# Side-chain replacements in a minibinder against a Selaginella acid phosphatase

The starting design is a 75-residue minibinder with one helix and three strands, modelled against an acid phosphatase sequence from Selaginella moellendorffii. Its first strand pairs with a target strand, its helix covers the neighboring hydrophobic surface, and a long loop reaches toward the target's helices. All structures are predictions, and every binding outcome is computed from them rather than measured.

Target: MTVDQFCGIFQRNAEAANLAKGWTVPKDCIDYIGDYMTKGLYGGDVWGATLQSTKFARLFPTNPGTWIFQVDQTLLSNVPYYATRQFGALPRNSTDFDLWVQQGKAVAIKSSLDFYNELLCANWRIVLISDRSEKQREATERNLRAAGYSGWTKLILD

Starting design: MSRRVRRFRESVEDYLDELAEAGDDHPVVAPNIFNDRFFDDDDGPFPRVRVLLLVYRRGDDGRYRLVREAVYRAN

Modelled complex:
Amino acid sequence: MTVDQFCGIFQRNAEAANLAKGWTVPKDCIDYIGDYMTKGLYGGDVWGATLQSTKFARLFPTNPGTWIFQVDQTLLSNVPYYATRQFGALPRNSTDFDLWVQQGKAVAIKSSLDFYNELLCANWRIVLISDRSEKQREATERNLRAAGYSGWTKLILD
Amino acid sequence: MSRRVRRFRESVEDYLDELAEAGDDHPVVAPNIFNDRFFDDDDGPFPRVRVLLLVYRRGDDGRYRLVREAVYRAN
């Protein structure tokens, strides 16, 4: 079994939730997972998911409802933070994550931004729900606007 | 179910209660996080793309309930 075969199998099992609690990315798979996150595959997977969401939203052309989004890795990319944690080979460090959040430098995930804007144009109410701390409201709102998001009805923080 | 997914579901349910109190009767679509299975306090070592599409509508009893569920996966 090659390293690439092993890492591909690992990723499939992680995505299928077949791994025991407390799993981390194997050291030999850091580059494999980093390439997934940075070289277009993660973005393509989000694009595929937004195509299905778009098809569903278009079933309500004259009576839209409320669409609820997560923030992290849904609207905003935290890839630079994950790069400092060897793309999952090191456990998350909440202090370092909070510092990343305060920088306000996350970029939009392109497909999510396009879908978000389609929902606004179709008069959907948009609510954002995040497990970010209420202390980080200003930084989070600033980052969302800098990334190109606006017009949400409510941002619910932890 | 991870703690983060549980908290997301709880926040959605709290918001649904607000909508019900306001008298709204429109669909609420609450896609779960792209990574719906995490361990402990972390979002997991890396993000995965998976959408669990949950559709809620207000029933005759005035409460929102789940009326449709669909799963969209990256692979």

Each candidate is built from and compared with the reference, the best design so far. Replacements are always in the binder.

## Arg4 to Pro, Val12 to Ala, Arg48 to Pro

In the helix, Arg4 forms a salt bridge with target Asp131 and Val12 packs against target Ile68. Loop residue Arg48 hydrogen-bonds to the backbone of target Glu15. Computed binding goes down. Pro48 touches target Gln11 and Glu15, but both polar links disappear and Ala12 makes only faint contact. Any of these losses could contribute.

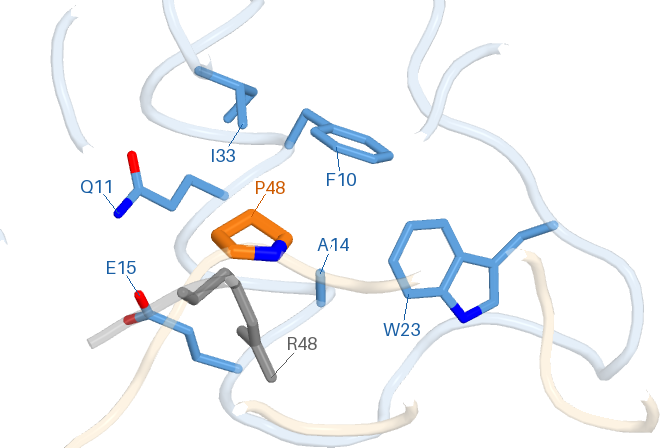
Arg48 to Pro near target Gln11 and Glu15, with the old binder overlaid on the new pose, the old side chain gray, the new one orange and target residues blue. The close-ups each come from a single predicted structure, whose polar contacts are dashed; a bond that most other predictions lack is treated as absent in the text.

## Phe8 to Ala, Ala30 to Met

Helix residue Phe8 covers target Ile68, Gln70 and Ile129, while Ala30, in the first strand, also meets target Ile68. With both replaced, computed binding goes down. Ala8 only grazes target Ile129 and Met30 adds little, so the missing aromatic ring is a plausible cause.

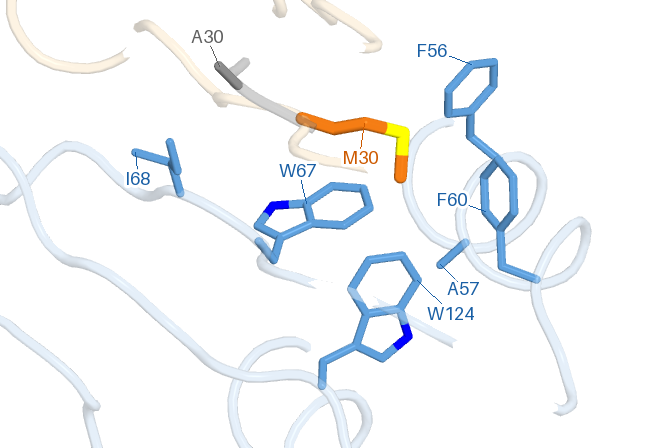
Ala30 to Met near target Trp67 and Ile68.

## His26 to Gly, Pro27 to Asp

In the loop before the first strand, His26 hydrogen-bonds to target Thr66 and Arg125. Pro27 touches target Phe60 and Gly65 and pairs with the Thr66 backbone. Computed binding holds about level. Gly26 has no lasting contact, but Asp27 retains the backbone bond and the contact with target Phe60, suggesting that the histidine is dispensable.

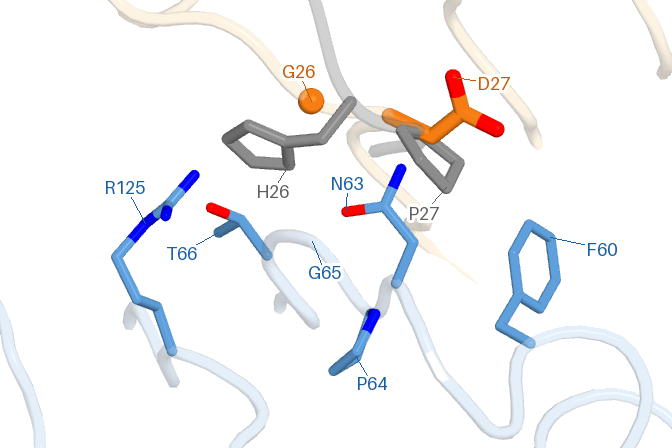
His26 to Gly and Pro27 to Asp near target Phe60, Thr66 and Arg125.

## Ala30 to Gln, Phe46 to Val

Ala30 rests against target Ile68, and loop residue Phe46 against target Gln11, Trp23, Val25 and Ile33. Computed binding is essentially unchanged. Gln30 keeps its partner and Val46 meets target Phe10, Ala14 and Trp23, so this patch seems to accept a smaller hydrophobic group.

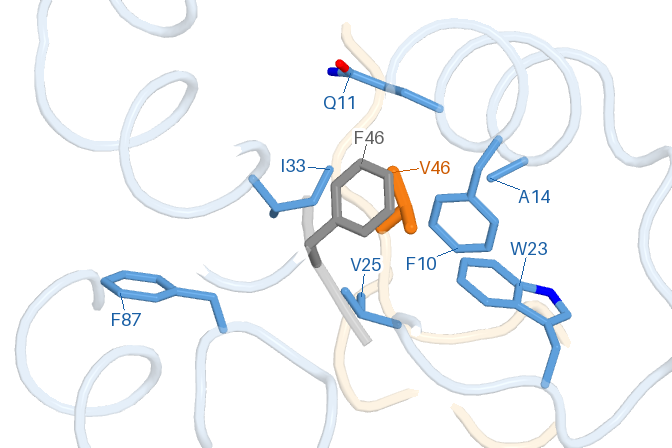
Phe46 to Val near target Phe10, Ala14 and Trp23.

## His26 to Leu, Gly44 to Pro, Val51 to Ile

His26 bonds to target Thr66 and Arg125, Gly44 in the long loop has no regular partner, and second-strand Val51 touches target Ala49. Computed binding goes up, and this candidate becomes the reference.

Leu26 makes only light contact, and Ile51 stays on target Ala49. Pro44 packs against target Trp23 and Gly88, while binder Asp42 gains a salt bridge to target Lys21 and binder Asp43 a hydrogen bond to target Trp23. Proline may steady the loop, although its effect is not isolated.

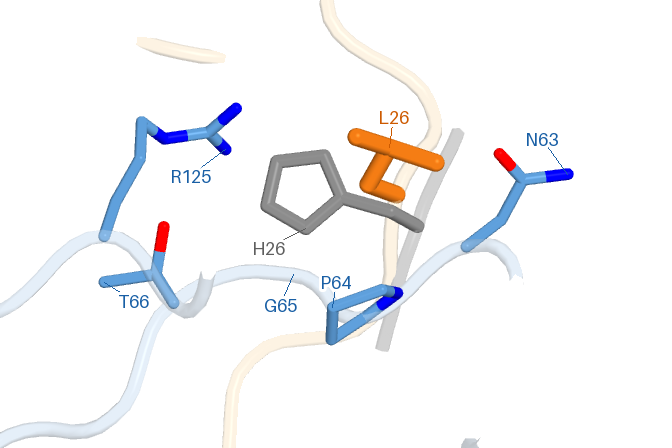
His26 to Leu near target Gly65, Thr66 and Arg125.

## Leu26 to Phe, Asn35 to Ser, Asp36 to Arg

Among these loop residues, Leu26 brushes target Gly65 and Arg125, Asn35 brushes target Asp72 and Thr74, and Asp36 bonds through its backbone to target Arg92. Computed binding goes down sharply.

Phe26 remains marginal, Ser35 meets target Gln73, and Arg36 bonds to the backbone of target Glu15. Binder Asp24 loses its salt bridge to target Arg125, and binder Asp43 its hold on target Trp23. These indirect losses may outweigh the new contacts.

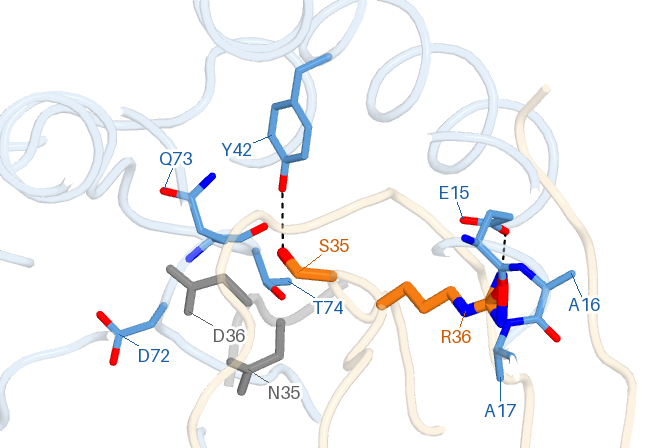
Asn35 to Ser and Asp36 to Arg near target Glu15 and Gln73.

## Glu18 to Tyr, Phe38 to His, Asp41 to Leu

Helix residue Glu18 pairs with target Lys154. In the long loop, Phe38 packs against target Gln70 and Asp41 skims target Arg92. Computed binding goes down for this combination. None of the new residues holds a contact, so the likely cost is a salt bridge and aromatic packing surrendered together.

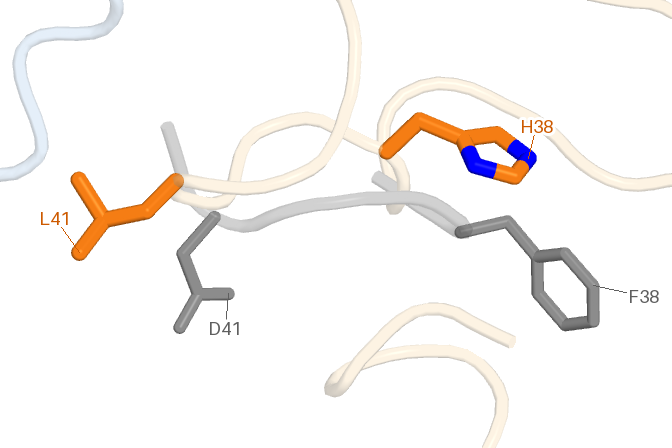
Phe38 to His and Asp41 to Leu, with the old binder overlaid on the new pose and no target residue near enough to draw.

## Tyr15 to Trp, Arg73 to Leu

Helix residue Tyr15 lies on target Val127, Lys154 and Ile156, and third-strand Arg73 just reaches target Ala16. Computed binding goes down steeply, and the binder cannot be placed reliably. Tryptophan may be too bulky here, but no dependable contacts are available to test that idea.

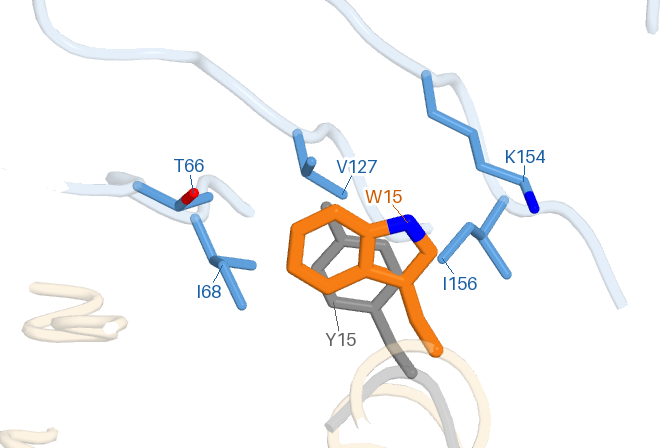
Tyr15 to Trp near target Val127, Lys154 and Ile156.

## Pro31 to His, Ile33 to Tyr

In the first strand, Pro31 lightly touches target Ile68 and Gln70, and Ile33 packs against target Thr74. Computed binding goes up, and both replacements enter the reference.

His31 hydrogen-bonds to target Trp67, packs against it and target Phe69 and Phe115, and forms backbone bonds with target Ile68 and Gln70. Unlike proline, histidine has a backbone NH to donate, which probably helps extend the strand pairing. Tyr33 adds packing against target Val46 and hydrogen bonds to target Thr50 and Thr74.

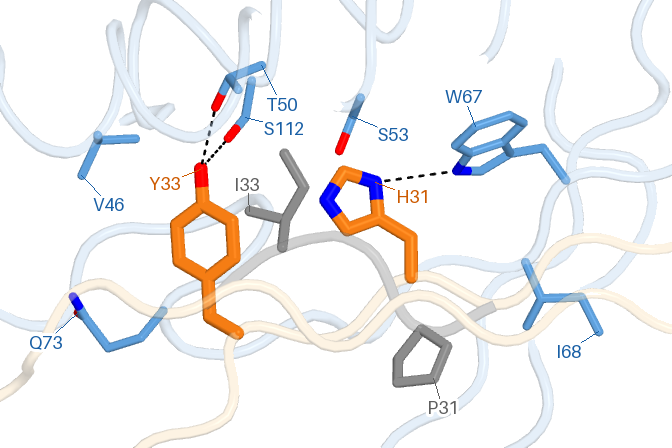
Pro31 to His and Ile33 to Tyr near target Val46, Thr50, Trp67 and Ile68.

## Phe39 to Lys, Val55 to Ala

Loop residue Phe39 has no persistent partner, while second-strand Val55 touches target Phe56. Computed binding hardly moves. Lys39 is also unengaged, and Ala55 meets target Phe56 and Phe60, so little packing appears to be lost.

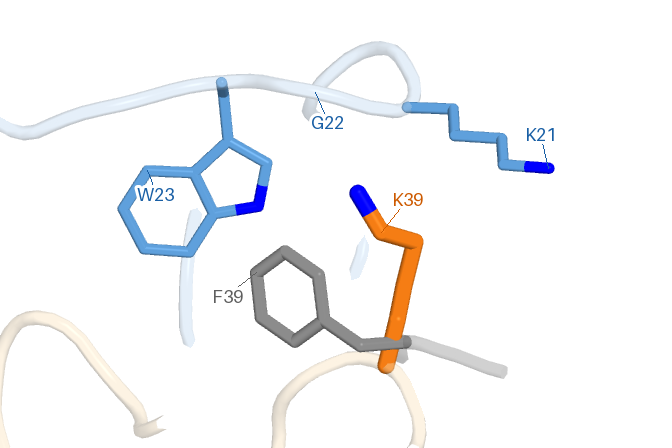
Phe39 to Lys near target Lys21 and Trp23.

## Tyr33 to Ile, Arg37 to Tyr

Tyr33 contacts target Val46, Thr50 and Thr74, and loop residue Arg37 grazes target Ala17. Computed binding goes up, giving a new reference.

The restored Ile33 keeps the packing and backbone bond at target Thr74, Tyr37 has no stable partner, and binder Arg73 gains a backbone bond to target Gln52. These contacts do not readily explain the gain, but they suggest that Tyr33 is unnecessary.

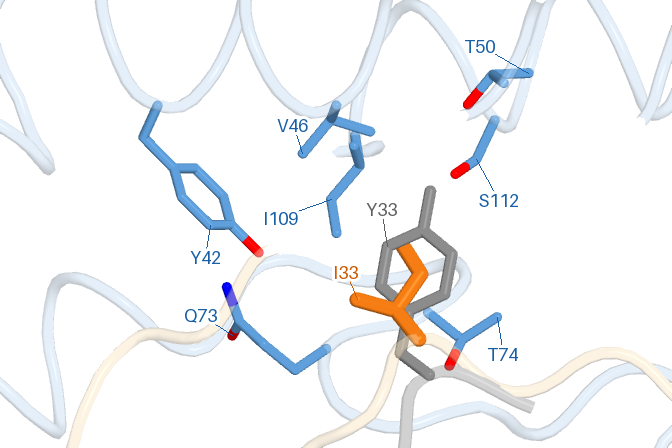
Tyr33 to Ile near target Val46, Thr50 and Thr74.

## Ser11 to Ala, Asp24 to Glu, Asp36 to Pro

Helix residue Ser11 touches target Ile129, loop residue Asp24 pairs with target Arg125, and Asp36 is now unengaged. Computed binding stays about the same. Ala11 makes lighter contact, Pro36 makes no steady one, and Glu24 preserves the salt bridge, so either acid seems to serve.

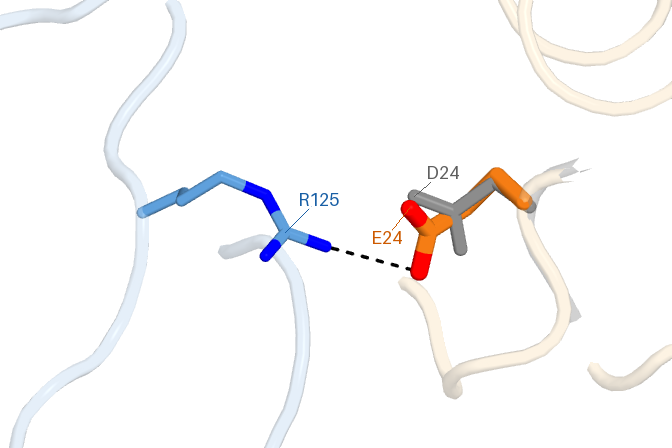
Asp24 to Glu beside target Arg125.

## Asp24 to Leu, Ala30 to Thr, Arg48 to Lys

Asp24 pairs with target Arg125, Ala30 skims target Ile68, and Arg48 leans on target Glu15. Here computed binding goes down by a wide margin. Thr30 and Lys48 roughly keep the old contacts, but Leu24 cannot form the salt bridge, and binder His31 loses its bond to target Trp67. Given that glutamate is tolerated, the lost charge is a likely contributor.

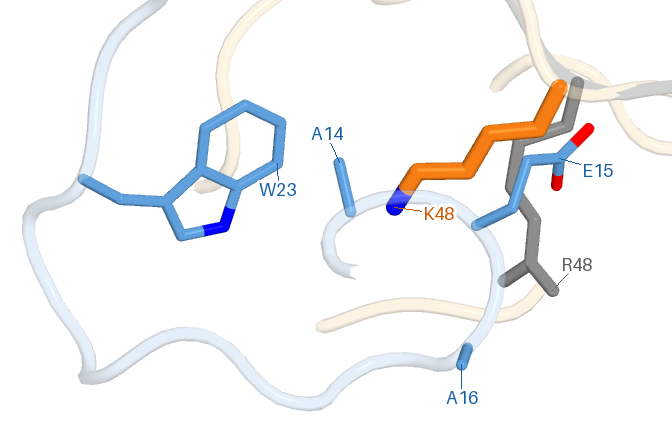
Arg48 to Lys near target Glu15 and Trp23.

## Phe8 to Val, Pro27 to Glu, Leu53 to Ala

Phe8 packs against target Gln70 and Ile129, Pro27 contacts target Phe60 and Thr66, and second-strand Leu53 covers target Phe56 and Trp67. Computed binding goes down substantially.

The pose shifts, Val8 retains only target Ile129, and Glu27 and Ala53 disengage. Shrinking two hydrophobic anchors probably contributes. Acidity alone is an unlikely explanation at position 27, where aspartate is tolerated.

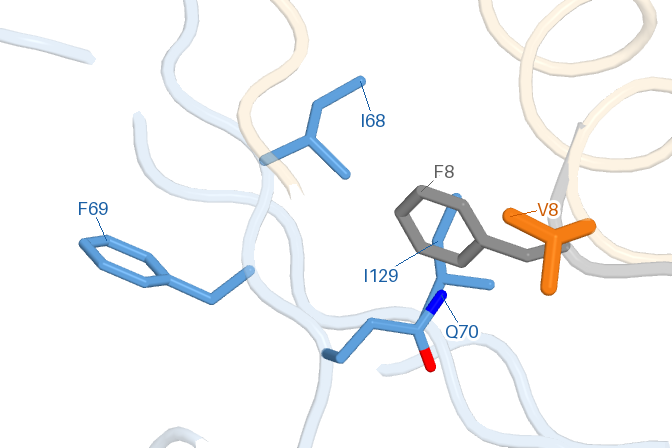
Phe8 to Val near target Ile68, Gln70 and Ile129.

## Arg4 to His, Phe46 to Trp, Val49 to Gln

Arg4 sits near the similarly charged target Arg92, Phe46 occupies the patch around target Trp23, and loop residue Val49 touches target Tyr42, Asp45 and Val46. Computed binding shows no clear change, and the reference stands. His4, Trp46 and Gln49 hydrogen-bond to target Asp131, Glu15 and Tyr36, respectively. Such bonds may merely replace bonds to water.

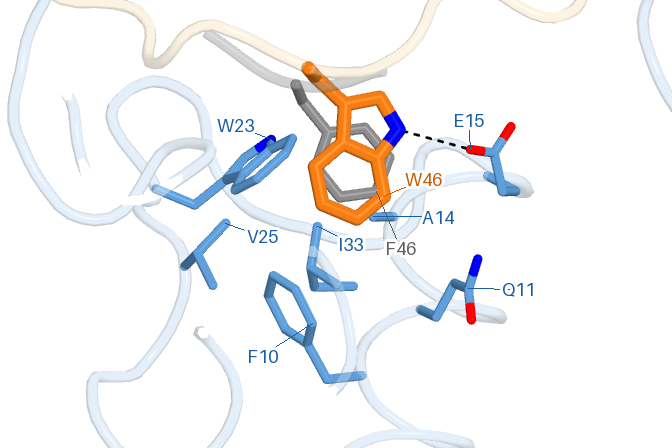
Phe46 to Trp near target Phe10, Glu15 and Trp23.

## Val29 to Trp, Ala30 to Tyr, Ile51 to Tyr

First-strand Val29 packs against target Phe56, Trp67 and Trp124 and pairs with the backbone at target Thr66 and Ile68. Ala30 grazes target Ile68, and Ile51 touches target Ala49. Computed binding goes down markedly.

All three rings find contacts, but position 29 loses its backbone bond to target Ile68, and binder His31 its bond to target Trp67. The added bulk probably distorts the strand pairing.

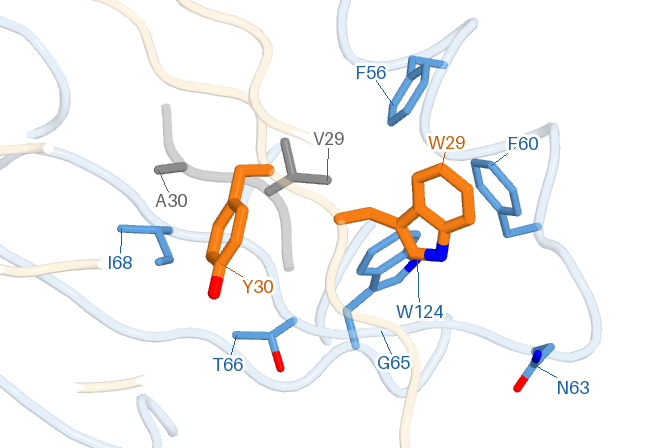
Val29 to Trp and Ala30 to Tyr near target Phe56, Phe60, Ile68 and Trp124.

## Tyr15 to Phe, Asn32 to Ile, Asp36 to Pro

Tyr15 covers target Ile68, Val127 and Ile156. First-strand Asn32 touches target Gln70 and hydrogen-bonds to target Thr74, while Asp36 has no steady partner. Computed binding goes up, and all three replacements are kept.

The pose shifts. Phe15 retains the same hydrophobic partners, Ile32 stays on target Gln70, and Pro36 brushes target Glu15 and Trp23. Binder Phe8 gains contact with target Ile68, and binder Ile33 with target Val46. Better nonpolar packing is plausible, although no single replacement can be credited.

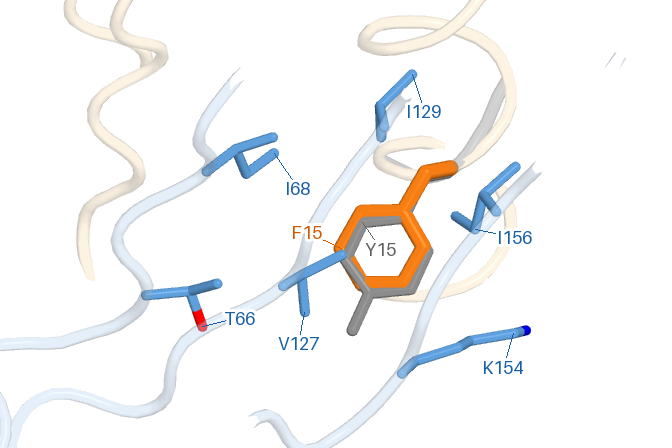
Tyr15 to Phe near target Ile68, Val127 and Ile156.

## The resulting design

This last reference is the best overall, with computed binding far above the start and a confidently predicted interface. It carries Phe15, Leu26, His31, Ile32, Pro36, Tyr37, Pro44 and Ile51. In its pose, binder Tyr37 packs against target Trp23, Val25, Ile33, Tyr36 and Met37, and binder Phe38 against target Val79, Tyr82 and Phe87, among others.

Final design: MSRRVRRFRESVEDFLDELAEAGDDLPVVAHIIFNPYFFDDDDPPFPRVRILLLVYRRGDDGRYRLVREAVYRAN

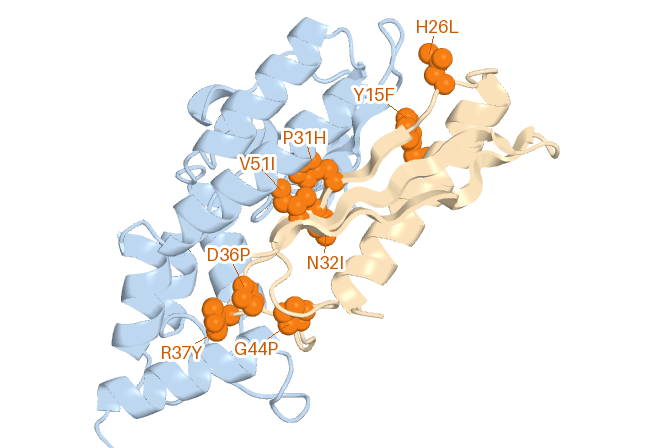
The final complex, with the target pale blue, the binder pale orange and side chains that differ from the start as orange spheres.

## What the predictions favor

Most positional preferences are inferred, because the replacements come in groups. The predictions favor backbone pairing of binder residues 27 to 31 with target Thr66, Ile68 and Gln70, with compact valine at 29 and histidine at 31 against target Trp67. They favor phenylalanine at binder positions 8 and 15 over target Ile68, Val127, Ile129 and Ile156, and leucine at 53 against target Phe56. Acids at binder positions 18 and 24 complement target Lys154 and Arg125. The best design's long loop has prolines at 36 and 44 and aromatics at 37 and 38, while position 46 tolerates hydrophobic groups of several sizes.

The changes to avoid are shrinking the hydrophobic anchors, removing those acids, crowding the paired strand with large rings, and placing tryptophan at binder position 15. Additional side-chain hydrogen bonds do not by themselves ensure better computed binding.